# Design review of a minibinder against 6-carboxy-5,6,7,8-tetrahydropterin synthase

The target was 6-carboxy-5,6,7,8-tetrahydropterin synthase from Gammaproteobacteria, an enzyme of queuosine biosynthesis.

Target sequence: MFVLKIVTDFASAHSLREYPGDCSRLHGHNWQVEMMVAARKLNSNGIAIDFREIKKQTKVVVKRLDHQYLNEIAPFDKLNPTAENIAKYFFDEVGQLINTNDVKVKKVTIWETPRASVTYSQGDL

The site on the target centred on a stretch running from loop residues R25 and L26 into a strand carrying H27, G28, H29 and N30. Around it lay target strand residues A11 to A13 and the loop from D66 to Y69, with D22, E72 and T113 to R115 completing the surface.

The binder had 63 residues and met the site with its first two helices and the loop after them.

Starting design: GPLLMFLAILRRMPPSKRKRFAKEILESLKAGDAFDDDGYEDDPEYRREIEEVAREMRRVLAQ

The predicted pose of the binder on its target:
């Protein structure tokens, strides 16, 4: 089994709802997205899946959030736009775009800053 | 730089929501936490962006 990783980024603003005393003010991040994809097979050219294809499909989802106030955009108009929920969102949405019997999104890591991240996976990390 | 995203965000949001957004950004700029990443506080370009963004947000509130 091969695990491929691509990295891309986006810029957006968010705030956290329903915290007494305003636990978090509206603020911006340069978010980094790490997409890890597992592939079972190589093709006849020795390629598991094209990195450009993973990056392309990840950017479809990125484009929905880039330069937005996330609290105004579905599903984050109802769901708090935490790094945890953003990581799961990328996992689910990119998985719908690229998953096959032989190729699966394995993990998504979202960096809020260069020093703090959340990883979502449905299996062992 | 990193604060100029707020100008792009403002332009993309519905006009009816812009005053609330502008007010919240000004509060975050005053508190010094509008962008959560270390290393920018002494950057002259970042300081200019604070003034540029604050000016535009005040213009929105005055409409």
């Amino acid at each position: 089994m091969f695990v491929l990783k691509i990295v891309t980024d986006f810029a957006s603003a968010h705030s956290l709802r329903e915290y007494p005393g305003d636990c978090s003010r509206l603020h911006g991040h340069n978010w980094q997205v790490e997409m890890m994809v597992a592939a079972r097979k190589l093709n006849s050219n020795g390629i598991a899946i094209d990195f450009r294809e993973i990056k392309k499909q990840t950017k479809v989802v990125v484009k929905r959030l880039d330069h937005q106030y996330l609290n105004e955009i579905a599903p984050f108009d109802k769901l708090n736009p935490t790094a945890e929920n953003i990581a799961k969102y990328f996992f689910d949405e990119v998985g719908q775009l690229i998953n096959t019997n032989d190729v699966k999104v394995k993990k998504v890591t979202i960096w809020e800053t260069p020093r703090a991240s959340v990883t979502y996976s449905q299996g062992d990390l | 730089g990193p604060l100029l995203m707020f100008l792009a965000i403002l332009r993309r949001m519905p006009p009816s929501k812009r005053k609330r957004f502008a007010k919240e950004i000004l509060e975050s700029l005053k508190a010094g936490d509008a962008f959560d990443d270390d290393g920018y506080e002494d950057d002259p370009e970042y300081r200019r962006e604070i003034e540029e963004v604050a000016r535009e947000m005040r213009r929105v509130l005055a409409q």

All structures and binding outcomes described here were computed, and none was measured. Each mutant was compared with the parent sequence, meaning the best design up to that point. Residues belong to the binder unless marked as the target's.

## The binder loop and first helix

The first mutant, D38P with I50V, ranked about the same as the parent sequence and was not kept. In the loop, proline gave up the salt bridge from D38 to target R115 but still rested against the arginine. Neighbouring D37 lost its bridge too, which suggested that these charge pairs contributed little. Position 50, in the third helix, had no lasting target contact with either side chain.

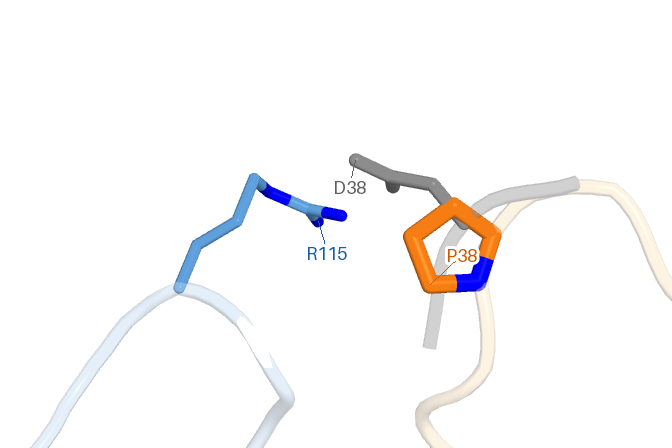
D38P beside target R115, with the old side chain in gray, the new one in orange and the target in blue. Throughout, dashed lines are the polar contacts of just the one model drawn; the text counts only contacts that most of the models share.

With F6S and F35M, computed binding went down sharply. F6 on the first helix had lain against target A13, H27 and G28, while F35 in the loop had covered target G28, H29 and N30. The mutant could not be placed reliably on the target. Glycine leaves a strand's backbone exposed to flat rings, so removing both phenylalanines around target G28 probably cost a close fit.

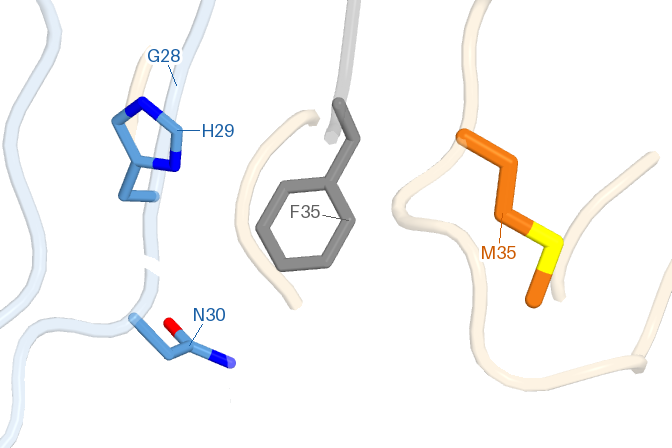
F35M near target G28, H29 and N30, with the mutant laid onto the earlier design's pose.

M5E with D33A also ranked far worse. M5 had sat against target A11, S12 and G28, and loop residue D33 had formed a salt bridge with target R25. No dependable binding mode emerged for the mutant. Burying a glutamate among small, uncharged residues was a plausible cause, although the change at position 33 may have contributed.

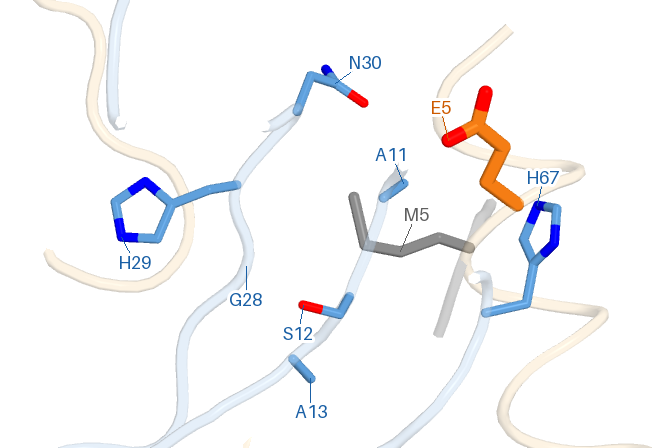
M5E with target A11 to A13, G28 to N30 and H67.

At the same positions, M5L and D33V gave a better predicted binder, which became the parent sequence. Leucine stayed against target A11 and S12 and reached target H67 in place of G28. Valine exchanged the salt bridge for nonpolar contact with target D22 and R25, and F6 additionally met target L26. The charge at position 33 was therefore dispensable here, making E5 the likelier cause of the previous loss.

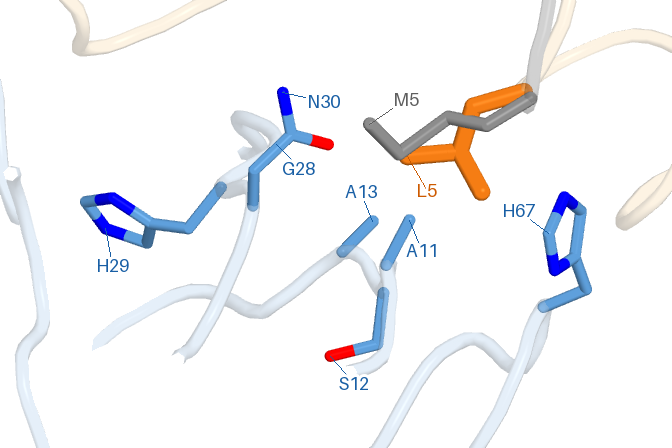
M5L with target A11 to A13, G28 to N30 and H67.

The F6Q and E27F mutant was far inferior by the score, and its position on the target was uncertain. E27, on the second helix, had only grazed target R25, whereas F6 had been seated among target A13, L26, H27 and G28. Replacing that ring with a polar amide was the more probable source of damage.

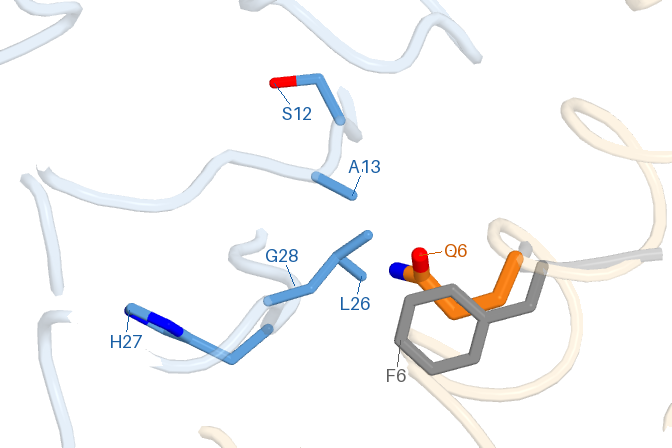
F6Q near target S12, A13 and L26 to G28, with the mutant laid onto the earlier design's pose.

## The second helix and loop, from target L26 to R115

F21M with S28E ranked far worse. Methionine retained the contacts of F21 with target L26 and Y69. Glutamate lay against target R25 and L26 and formed a salt bridge with the arginine, but the serine's hydrogen bond to the target L26 backbone was gone. F6 also came away from target A13, H27 and G28, so the mutations appeared to have shifted the binder in a way the new charge pair could not offset.

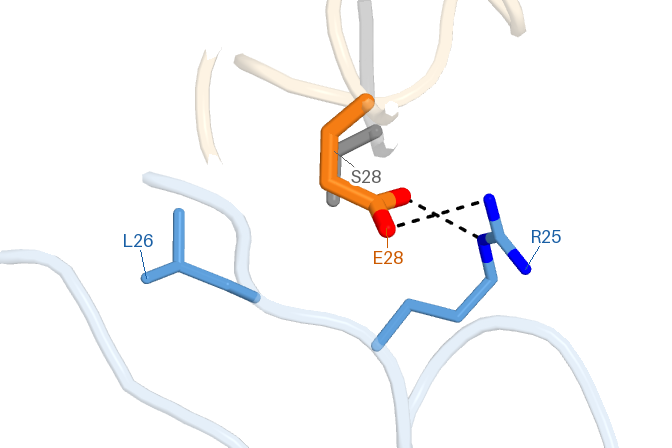
S28E beside target R25 and L26.

E24S and D38Y left computed binding essentially unchanged, and the parent sequence stood. Serine still touched target L26, as the glutamate had, and tyrosine lay against target R115 without a salt bridge. For a second time, a mutant had shed the charge at position 38 with no evident net cost.

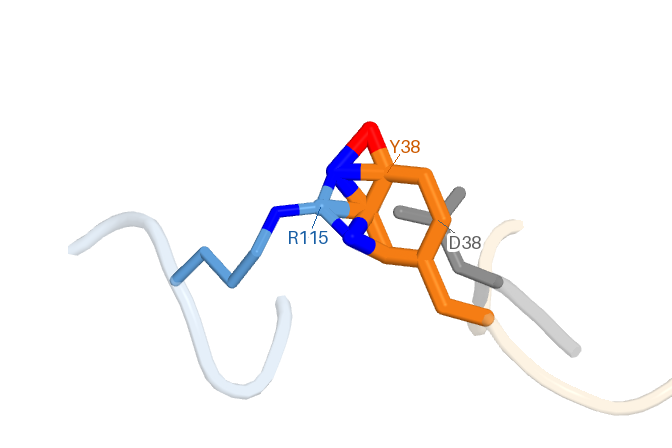
D38Y beside target R115.

Computed binding went up with E24Q and D36G, and both mutations were carried forward. Glutamine kept the contact with target L26. Glycine preserved the backbone hydrogen bond to target G28, while giving up contact with target H29 and removing a negative charge from near target E112. Relief of that repulsion could explain the gain, as could glycine's greater backbone freedom, but a contribution from Q24 was not excluded.

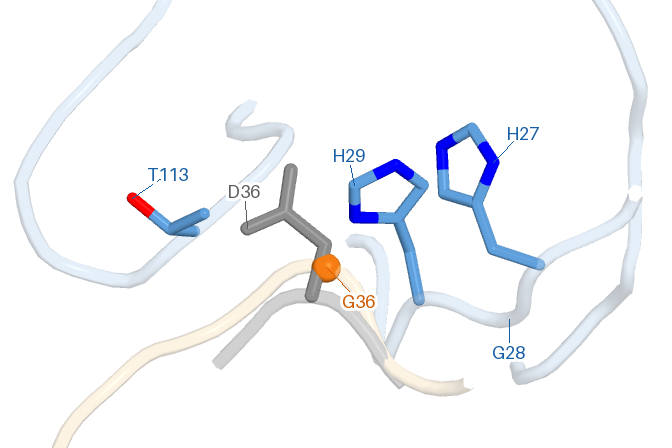
D36G with target H27 to H29 and T113.

Combining S28A with F35S produced a much poorer predicted binder. Alanine had no hydroxyl to bond with the target L26 backbone and only brushed that residue. Where F35 had covered target G28 to N30, serine made only faint contact with target H27 and G28. A new salt bridge from R20 to target E72 and a hydrogen bond from Q24 to target Y69 did not make up the difference.

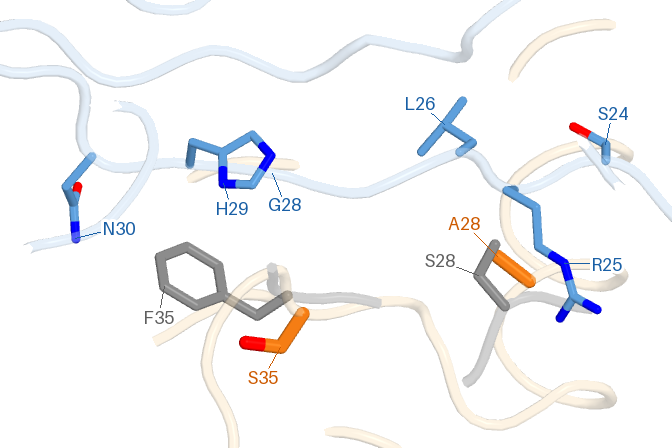
F35S and S28A with target S24 to L26 and G28 to N30.

## The helix faces at target H67 and R25 to H27

A8V with I25V was superior by the score and became the parent sequence. On the first helix, valine offered target H67 more nonpolar surface than alanine had. On the second, valine met target L26 with one carbon fewer than isoleucine. Neither position changed partners, while F6 lost touch with target G28 and M13 with target Y69. A subtly better fit was possible, but the contacts did not explain the gain.

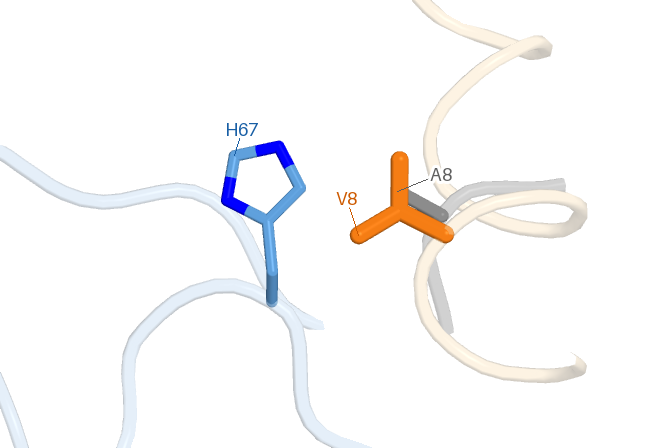
A8V beside target H67.

The E27D and A34N mutant ranked worse. Position 27 still only skimmed target R25, and position 34 kept its backbone hydrogen bond to target G28. Contacts were even added elsewhere, including F6 with target G28 and a hydrogen bond from Q24 to target Y69, so the interface offered no clear reason for the decline.

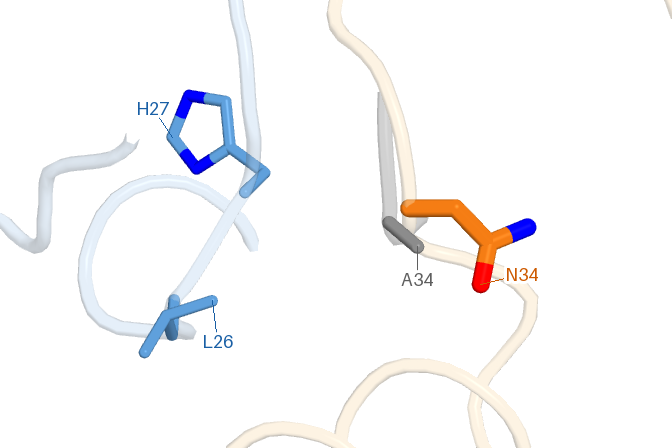
A34N near target L26 and H27.

S28F and A34H sent computed binding far down. Phenylalanine leaned on target L26 and H27 but could not supply the serine's hydrogen bond. H34 had no persistent target contact, so the backbone bond from this position to target G28 disappeared as well. V33 left target R25 and F35 left target N30, suggesting that the added bulk had lifted the loop from the strand.

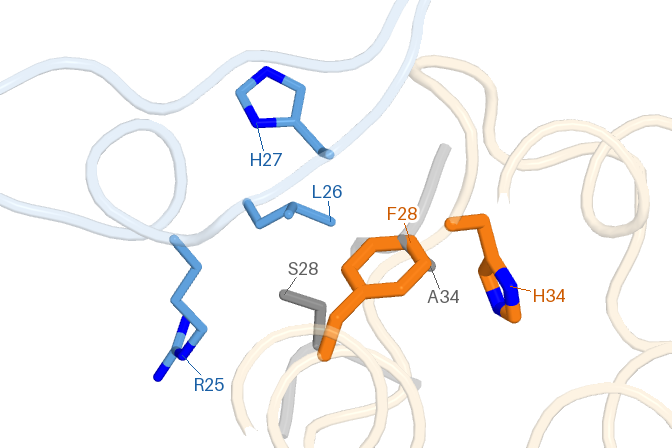
S28F and A34H with target R25, L26 and H27.

## The target strand around G28 and its flanks

F6L with F35I made a much poorer predicted binder. Leucine only grazed target A13 and L26, where F6 had fitted against these and target H27. Isoleucine lightly met target H27 and G28 instead of covering target G28 to N30. Both replacements were hydrophobic, which implied that at least one of the two positions needed the size or flat shape of the ring.

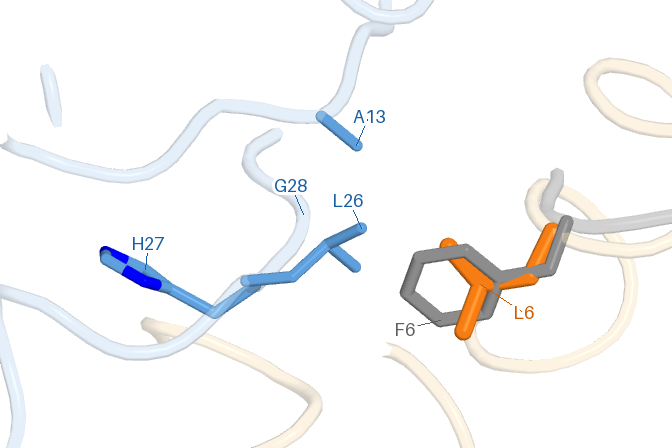
F6L with target A13 and L26 to G28.

The mutant carrying L5M and G36A was inferior by the score. Methionine returned to its original contacts, touching target G28 rather than H67. Alanine kept the backbone bond to target G28 and added contact with target H27 and H29. The result agreed with the earlier gains involving L5 and G36, without showing which mattered more.

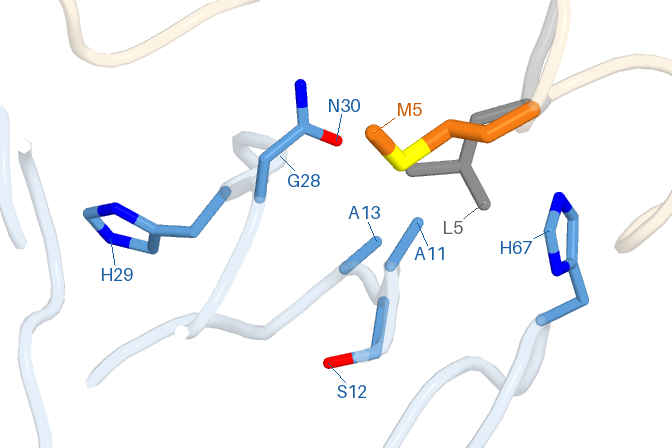
L5M with target A11 to A13, G28 to N30 and H67.

With V33Y and G36Q, computed binding went down. Tyrosine met target D22 and R25, as valine had. Glutamine kept the bond to target G28, lay against target H27 and H29, and added a backbone hydrogen bond to the latter, while F6 lost target H27. Aspartate, alanine and glutamine at position 36 had all touched target H29 and all belonged to the lower-ranked design in their comparisons, so the loop may have sat best without a side chain there.

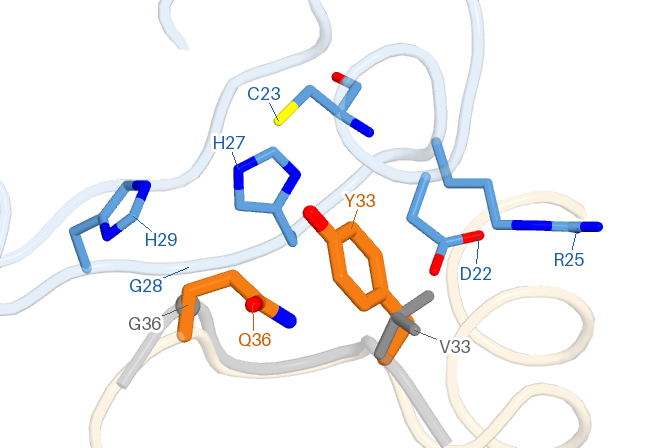
V33Y and G36Q with target D22, C23, R25 and H27 to H29.

F6A with I9T ranked far worse. Alanine no longer held any regular contact with the target. Threonine stayed against target Q68 and Y69 and replaced the isoleucine's contact with target H67 by a hydrogen bond to that residue's backbone. In the loop, A34 lost its bond to target G28 and F35 slipped off target H29 and N30. This suggested that the first helix, most likely through F6, also helped to seat the loop.

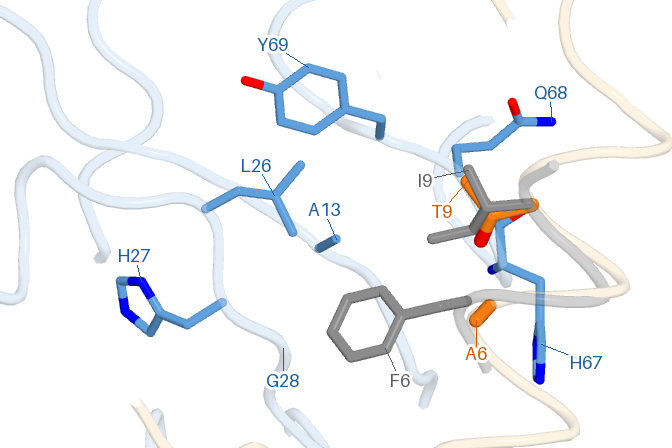
I9T and F6A with target A13, L26 to G28 and H67 to Y69.

Q24V and A31Q yielded a poorer predicted binder. Valine maintained the contact with target L26. At the end of the second helix, A31 had rested against target R25, whereas Q31 made a backbone hydrogen bond to it. V33 meanwhile parted from target D22 and R25, a loss that may have outweighed the new bond.

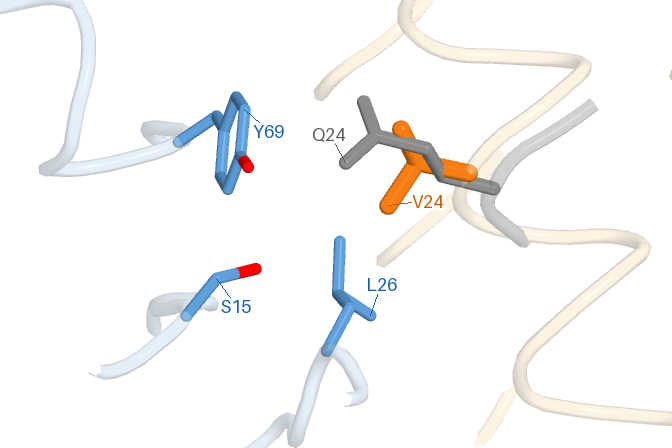
Q24V with target S15, L26 and Y69.

## The interface as a whole

The best design carried M5L, A8V, E24Q, I25V, D33V and D36G. It ranked far better than the starting design, and its interface was predicted with confidence.

Final design: GPLLLFLVILRRMPPSKRKRFAKQVLESLKAGVAFGDDGYEDDPEYRREIEEVAREMRRVLAQ

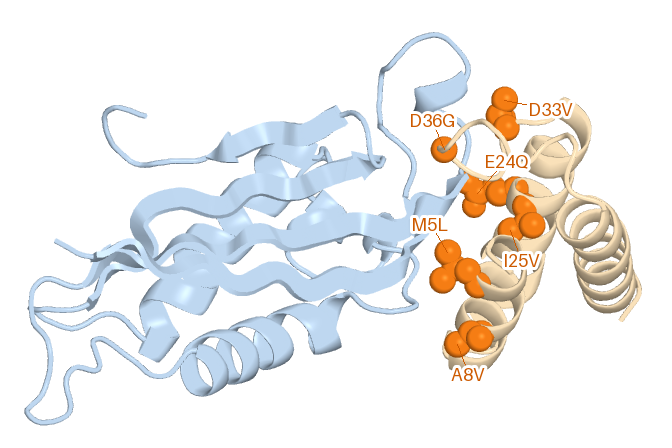
The final complex, with the target in pale blue, the binder in pale orange and the side chains that differ from the start as orange spheres.

Because mutations came in pairs, preferences at single positions remained inferences. Above all, the predictions favored phenylalanine at positions 6 and 35, against the target strand around G28, and a small hydrogen-bonding serine at position 28, facing the target L26 backbone. Every mutant that altered any of these ranked far worse.

Around that core, the predictions favored a loop with small residues, A34 and G36, bonded backbone to backbone with target G28. They also favored modest nonpolar side chains: L5 and V8 at target H67, V25 at target L26, and A31 and V33 at target R25. I9 and F21 at target Y69 stayed in the best design, as did the untested salt bridge from K17 to target E72. Position 38 appeared tolerant, and position 24 accepted several polar residues, with glutamine in the best design.

The predictions disfavored replacing the rings at positions 6 and 35, even with aliphatic groups, as well as a negative charge at position 5 and added bulk at positions 28, 34 or 36. Extra salt bridges and hydrogen bonds at the edges never restored predicted binding once the core had been disturbed.